# Designing an antibody Fv against a cyanobacterial sugar metabolism regulator

The target is a sugar metabolism transcriptional regulator from Cyanophyceae.

Target sequence: MILREVQDYLSQQGKASLAQMELHFRIDADALRGMLQQLVRKGRVRKLPIPPCCQGCVSCRPEQLEFYEWFTTESIRSTNQTCANKSS

Starting Fv, numbered sequentially along each chain: VH: QVQLPESGPRLVKPSETLSLTCSVSGESISSSIYQWTWIRQHPGKGLEWIGNIQPDGVTSYSPSLKTRLTISIDTSKNQFYLRLNSATAADTAVYYCARGSLILTSSGLYDFITDVWGQGTTVTVSS VL: DIVMTQSPLSLPVTPGEPASISCRSSQSAVDINGITDLDWYLQKPGQSPQLLIYLASNRASGVPDRFSGSGSGTYFTLKISRVEAEDVGVYYCMQRDFDLDTFGQGTKVEIK

Structure prediction before any mutation:
């Protein structure tokens, strides 16, 4: 079931952009967005605000700026975001 | 102490737009651990879910209403809204706003539950 | 669409006696992760609804232990072990899925 696979991917990654998931699953961004909205409604993930340092990026595709985060006790607290995708 | 007063016109003419406001106090409407819901109750009848909105603007709507329904959020005013176009007498009801809160389940996954309700506001659609 | 069917629709009770309300869902209330998204609400006369039971069997904060929920799949039961006068009102089950929520028709509990 593809919805479960998307959920499991985010639970393992913690945080991912729509572009990362599009590349990983080879599924159209609009179809993935629909599945992610179902997971947001259910309380599995949240959609993150665009980081301030990425606002106004004219060369970015929309799916590069759409990030989703898996809910954990730690993620419920506000966390800083960066434009660079580095492991912390 | 969270409170969810509903407000708006109590009388709406047929074919006009039914518009309601839920003013959230005691909590930030933009918090990702909450979601916001509209429910209605027709005279002498049971509860009907209308739809909900997440702080990021993602909505879910009742299939029977979605062609006429808009739910929106204004985080700067700590309010969310119901608009129902082309009102008919069948839209006469008590309208409630409600809060969904994120909880941890025994499986270790988070889930939303609707835990706080407003007092309700009666809207009559009549000529 | 999901249909939630409650039985009975009207339940006259004698204080001190047990009461039982059932709720059937037209589709399973268990999600892809095995979580049962079935909640119960009580609307006392003249009041807004209040959460009573969540996830089929968990009592909400402040709910007396005489209330219990059980069930799985498509059939759920709310029980009151000893009805008190303050328990009168309309009881609703609600199923939540990934797209929408659906209420049952309600069960009106009142004193005989």
């Amino acid at each position: 079931m593809i919805l479960r696979e998307v959920q499991d991917y985010l639970s393992q990654q913690g945080k991912a952009s729509l572009a990362q998931m599009e590349l990983h699953f080879r599924i159209d961004a609009d179809a993935l967005r629909g599945m992610l909205q179902q997971l947001v409604r259910k309380g599995r993930v949240r959609k993150l605000p665009i980081p301030p340092c990425c606002q106004g990026c004219v060369s970015c595709r929309p799916e590069q700026l759409e990030f989703y985060e898996w809910f954990t006790t730690e993620s419920i607290r506000s966390t800083n975001q960066t434009c660079a995708n580095k492991s912390s | 102490q969270v409170q969810l007063p509903e407000s708006g016109p109590r009388l709406v003419k047929p074919s006009e737009t039914l518009s309601l406001t839920c003013s959230v106090s005691g909590e930030s409407i933009s918090s990702s651990i909450y979601q916001w819901t509209w429910i209605r109750q027709h005279p002498g009848k049971g509860l009907e879910w209308i739809g909900n909105i997440q702080p990021d603007g993602v909505t879910s709507y009742s299939p029977s209403l979605k062609t006429r329904l808009t739910i929106s959020i204004d985080t700067s005013k700590n309010q969310f809204y119901l608009r129902l176009n082309s009102a008919t007498a069948a839209d006469t009801a008590v309208y409630y706003c409600a809060r969904g809160s994120l909880i941890l389940t025994s499986s270790g996954l988070y889930d939303f539950i609707t835990d706080v309700w407003g007092q309700g506001t009666t809207v009559t659609v009549s000529s | 669409d999901i249909v939630m069917t409650q039985s009975p629709l009207s339940l006259p009770v004698t204080p001190g006696e047990p009461a039982s309300i059932s709720c059937r869902s037209s589709q399973s209330a268990v999600d892809i992760n095995g979580i049962t998204d079935l909640d119960w609400y009580l609307q006392k006369p003249g009041q807004s609804p209040q959460l009573l039971i969540y996830l089929a069997s968990n009592r909400a904060s402040g709910v007396p232990d005489r209330f219990s929920g059980s069930g799985s799949g498509t059939y759920f039961t709310l029980k009151i072990s000893r009805v008190e006068a303050e328990d009168v009102g309309v009881y609703y089950c609600m199923q939540r899925d990934f797209d929408l929520d659906t209420f049952g028709q309600g069960t009106k509990v009142e004193i005989k």

All structures and binding effects described here are computed, not measured.

## Loops facing the target's R41 to R44 segment

Heavy-chain N52->L and L102->H with light-chain D99->Y are predicted to disfavor binding relative to the starting design, the first baseline. L52 and Y99 give up hydrogen bonds to target R41 and Q38, respectively. H102 bonds to the target's G43 backbone but loses touch with target I76. Forfeiting both polar and hydrophobic contacts plausibly outweighs that new bond.

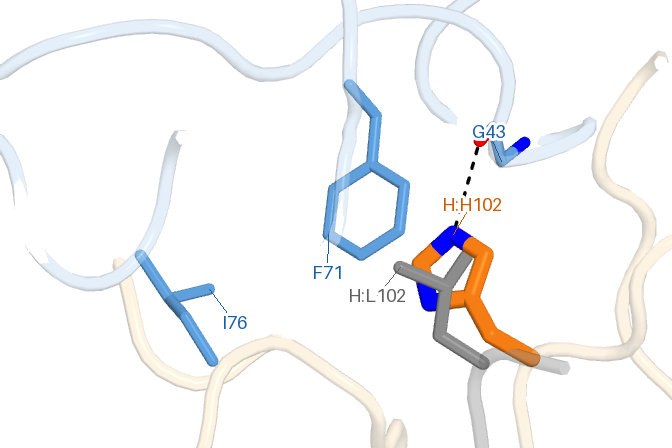
Heavy-chain L102->H beside target G43, F71 and I76, with the old side chain gray, the new one orange and the target's residues blue. Throughout, dashed lines are the polar contacts of just the one model drawn; the discussion ignores those that don't recur across predictions.

For heavy-chain Y110->L with light-chain D37->R, the computed binding verdict is worse. Leucine keeps the backbone hydrogen bond to target R44 but no longer reaches target T73 or I76. Arginine replaces a salt bridge to target K42 with a positive charge beside target K42 and R44, where repulsion is likely.

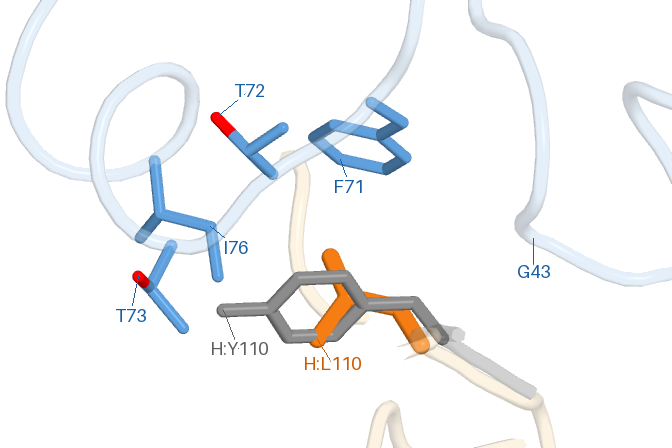
Heavy-chain Y110->L beside target F71, T72, T73 and I76.

Modeling suggests that, upon heavy-chain F112->I and light-chain D37->Y, the binder loses affinity. I112 lies against target K42 instead of G43. Y37 hydrogen-bonds to target R44 but cannot form aspartate's salt bridge with target K42. Heavy-chain D111 now pairs with that lysine, apparently without making up the loss.

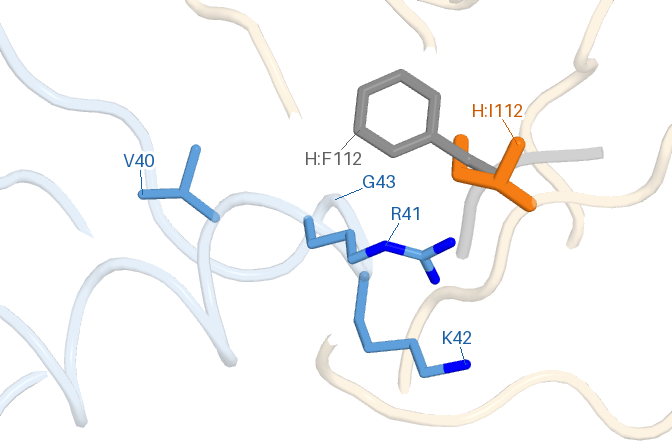
Heavy-chain F112->I beside target R41, K42 and G43.

Heavy-chain F112->W with light-chain D99->N renders the binder less sticky in the model. Tryptophan adds a hydrogen bond to the target's R41 backbone, but N99 only grazes target Q38. Heavy-chain N52, V58 and L102 also lose contacts, so the larger ring may unsettle its surroundings.

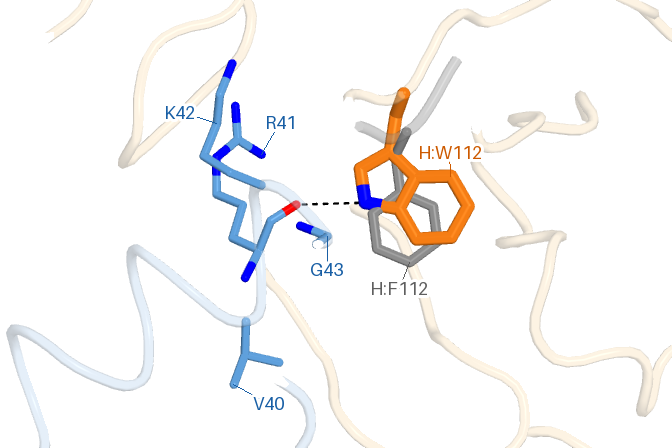
Heavy-chain F112->W beside target R41, K42 and G43.

## CDR-L1 and the target's N-terminus

Light-chain I32->F and N33->D are predicted to favor binding. Phenylalanine keeps isoleucine's contacts with target M1, L3 and R4 and extends to Q7. Aspartate retains the hydrogen bond to target Q7 and forms salt bridges with target R4 and R44. A broader nonpolar surface and a complementary charge both suit this patch, though their shares cannot be separated. This variant becomes the baseline.

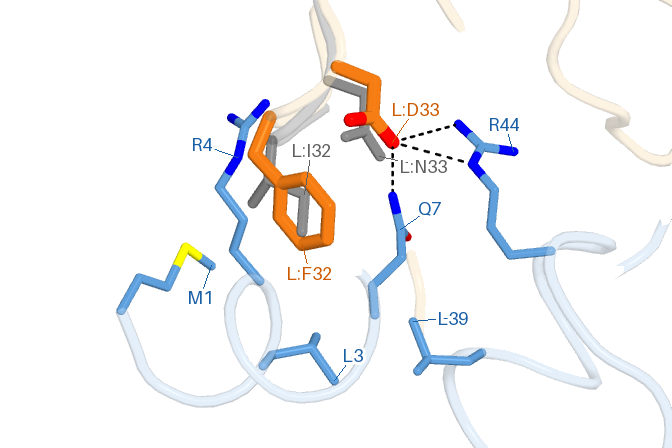
Light-chain I32->F and N33->D beside target M1, L3, R4, Q7 and R44.

## CDR-H3, CDR-L3 and their neighbors

For heavy-chain I33->G and L109->E with light-chain D101->S, predicted binding is far worse. S101 abandons the salt bridge to target R41. E109 loses leucine's contact with target W70 and forms no salt bridge with the adjacent target R44. Glycine removes a side chain that only brushed target I76, but may also loosen its loop. Any of these could contribute.

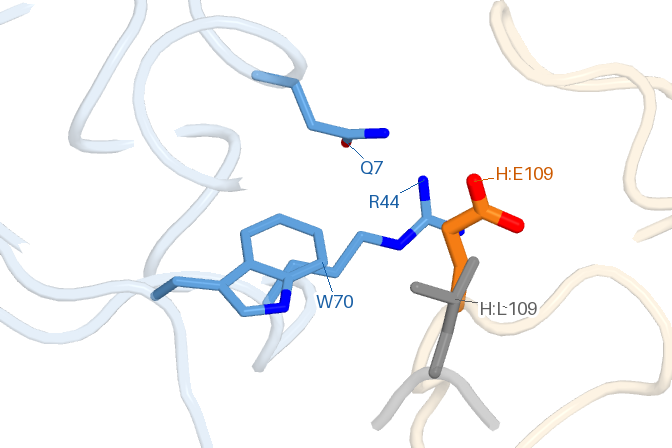
Heavy-chain L109->E beside target R44 and W70.

With heavy-chain Y110->K and F112->L and light-chain F98->M, modeling suggests that the binder loses affinity. K110 no longer contacts target T72, T73 or I76. L112 loses a backbone hydrogen bond to target K42 and the contact with target G43, while M98 falls short of target L3. The aromatic rings probably cover these surfaces better than their flexible replacements.

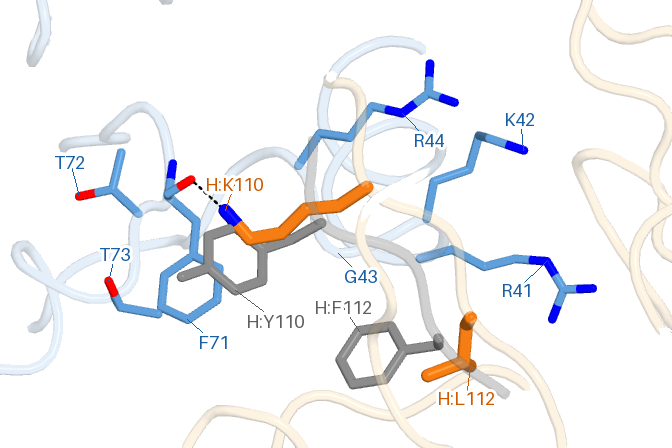
Heavy-chain Y110->K and F112->L beside target K42, G43, F71, T72 and T73.

Heavy-chain L109->V with light-chain R96->H leaves the modeled binder about as sticky as the baseline. Valine still rests against target R44 and W70, so a smaller hydrophobic residue seems sufficient. H96 removes a positive charge near target K42 and makes a backbone hydrogen bond to it, yet the pair brings no net benefit and is not kept.

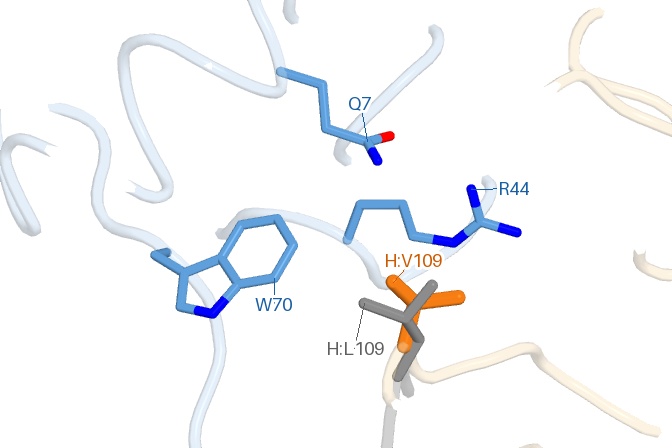
Heavy-chain L109->V beside target R44 and W70.

Heavy-chain L109->V and D111->T with light-chain D99->T are predicted to favor binding. T111 trades salt bridges with target K42 and R44 for hydrogen bonds to the K42 backbone and to R44. T99 stays against target Q38 without aspartate's hydrogen bond, and V109 preserves leucine's contacts.

Because valine appeared in the preceding neutral variant, the threonines are the likelier source of the gain, although neither is tested alone. With several light-chain aspartates already serving the basic patch, small uncharged residues may be easier to bury here. All three mutations enter the baseline.

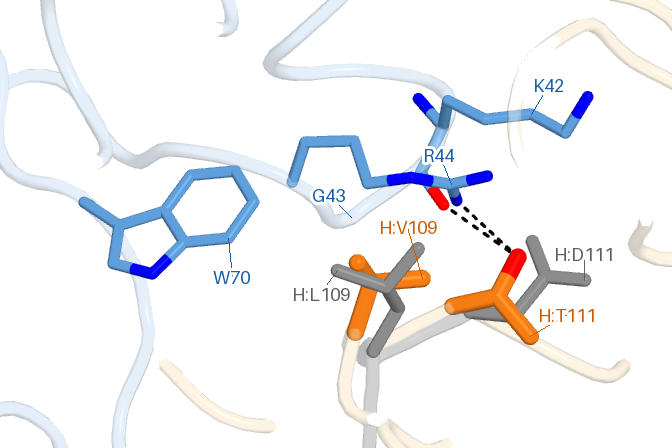
Heavy-chain D111->T and L109->V beside target K42, R44 and W70.

For heavy-chain Y110->F with light-chain A60->L, the computed verdict is steady, and the baseline stands. Phenylalanine loses the hydrogen bond to target T73 but still covers target F71, T72 and I76, suggesting that the ring matters more than the hydroxyl. Neither residue at light-chain position 60 makes lasting contact with the target.

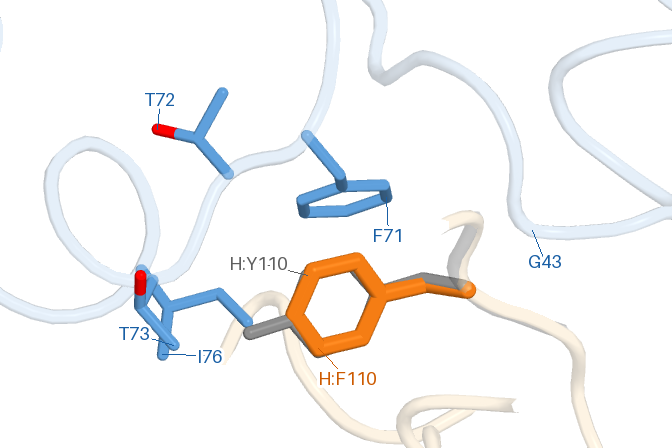
Heavy-chain Y110->F beside target F71, T72, T73 and I76.

## The rim and center of the interface

Upon heavy-chain S60->W and light-chain F32->E and T99->W, the binder is predicted to lose affinity. E32 keeps the backbone hydrogen bond to target R4 but sheds the ring's contacts with target M1, L3, R4 and Q7, a likely cost. W99 reaches only target Q38, as threonine does. W60 adds contact with target V40, while heavy-chain Q54 and D56 lose their hold on target V40 and K47.

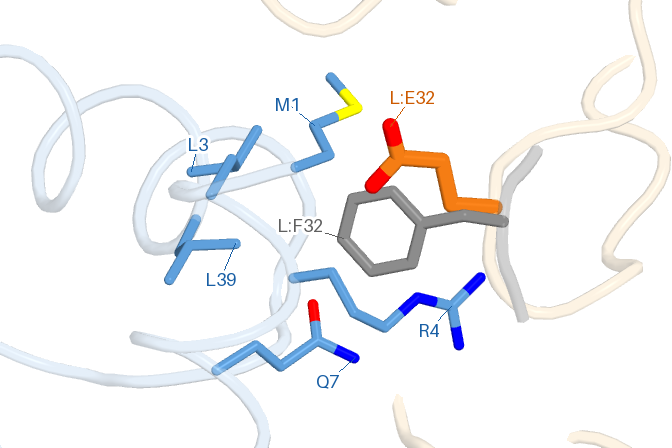
Light-chain F32->E beside target M1, L3, R4 and Q7.

Heavy-chain Y110->F with light-chain R96->H makes the binder no more or less sticky in the model. F110 again preserves the ring's contacts without bonding to target T73. H96 gains a backbone hydrogen bond to target K42, while light-chain D31 loses its salt bridge to that lysine. These changes may offset each other, and the baseline is unchanged.

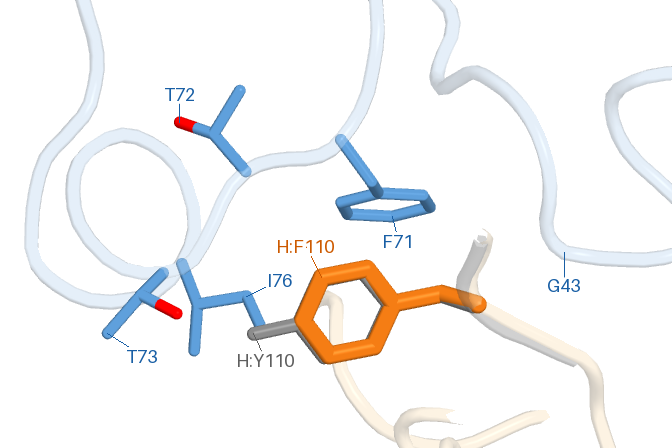
Heavy-chain Y110->F beside target F71, T72, T73 and I76.

Heavy-chain S32->E and V58->I have a neutral predicted influence on binding and are not adopted. Glutamate turns a hydrogen bond with target R46 into a salt bridge, and isoleucine meets target Q37, V40 and K47 just as valine does. Heavy-chain D56 loses contact with target K47, perhaps canceling any gain.

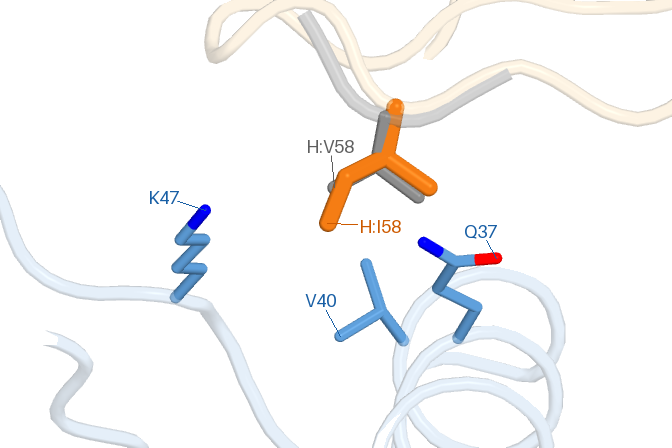
Heavy-chain V58->I beside target Q37, V40 and K47.

For heavy-chain S32->K with light-chain F32->Y, predicted binding holds steady, so the baseline remains. Lysine brings a like charge near target R46 but hydrogen-bonds to the target backbone at S75, I76 and S78, which may compensate. Tyrosine covers the same N-terminal patch as phenylalanine, exchanging the backbone bond to target R4 for a hydrogen bond to target Q7.

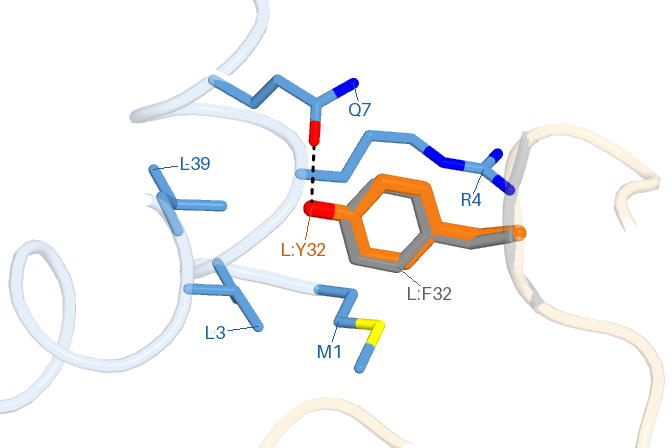
Light-chain F32->Y beside target M1, L3, R4 and Q7.

Modeling suggests that, with heavy-chain S32->D and light-chain F32->Y, the binder retains its affinity. D32 forms a salt bridge with target R46, and Y32 again bonds to target Q7. Since aspartate and lysine fare alike alongside the same tyrosine, charge at heavy-chain position 32 appears to matter little. Neither mutation is kept.

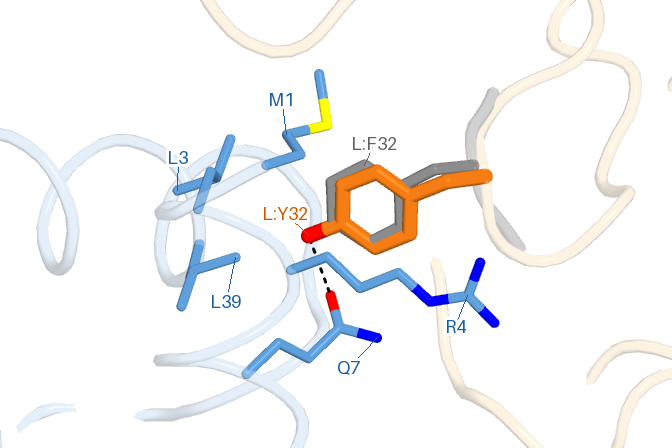
Light-chain F32->Y beside target M1, L3, R4 and Q7.

## The complete interface

The best design overall carries heavy-chain L109->V and D111->T and light-chain I32->F, N33->D and D99->T. It is predicted to bind far better than the starting Fv, and its interface is modeled with confidence.

Final sequence: VH: QVQLPESGPRLVKPSETLSLTCSVSGESISSSIYQWTWIRQHPGKGLEWIGNIQPDGVTSYSPSLKTRLTISIDTSKNQFYLRLNSATAADTAVYYCARGSLILTSSGVYTFITDVWGQGTTVTVSS VL: DIVMTQSPLSLPVTPGEPASISCRSSQSAVDFDGITDLDWYLQKPGQSPQLLIYLASNRASGVPDRFSGSGSGTYFTLKISRVEAEDVGVYYCMQRDFTLDTFGQGTKVEIK

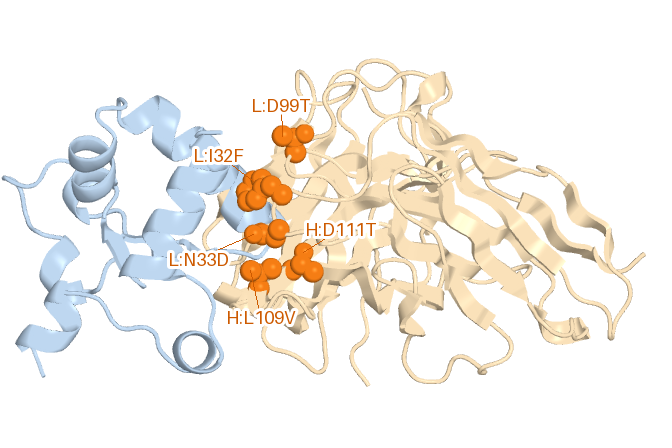
The whole final complex, with the target pale blue, the binder pale orange and side chains that differ from the start as orange spheres.

Most mutations are tested in groups, so the preferences at single positions are inferences. Around the target's basic R41, K42 and R44, the predictions favor aspartates at light-chain 31, 33, 37 and 101, supported by backbone hydrogen bonds from CDR-L3 and CDR-H3. Acid is not needed everywhere: the best design uses small, neutral threonines at heavy-chain 111 and light-chain 99.

The flanking surfaces favor nonpolar cover. Phenylalanine or tyrosine suits both light-chain 32, against the target's N-terminus, and heavy-chain 110, against target F71, T72 and I76. Leucine or valine suits heavy-chain 109 beside target W70. Heavy-chain L102 and F112 and light-chain F98 are best retained, while heavy-chain 32 tolerates either charge.

The predictions argue against removing the acids at light-chain 37 and 101, replacing the interface's aromatic rings with aliphatic or charged side chains, putting glutamate at heavy-chain 109, or adding bulk at heavy-chain 112 and light-chain 99.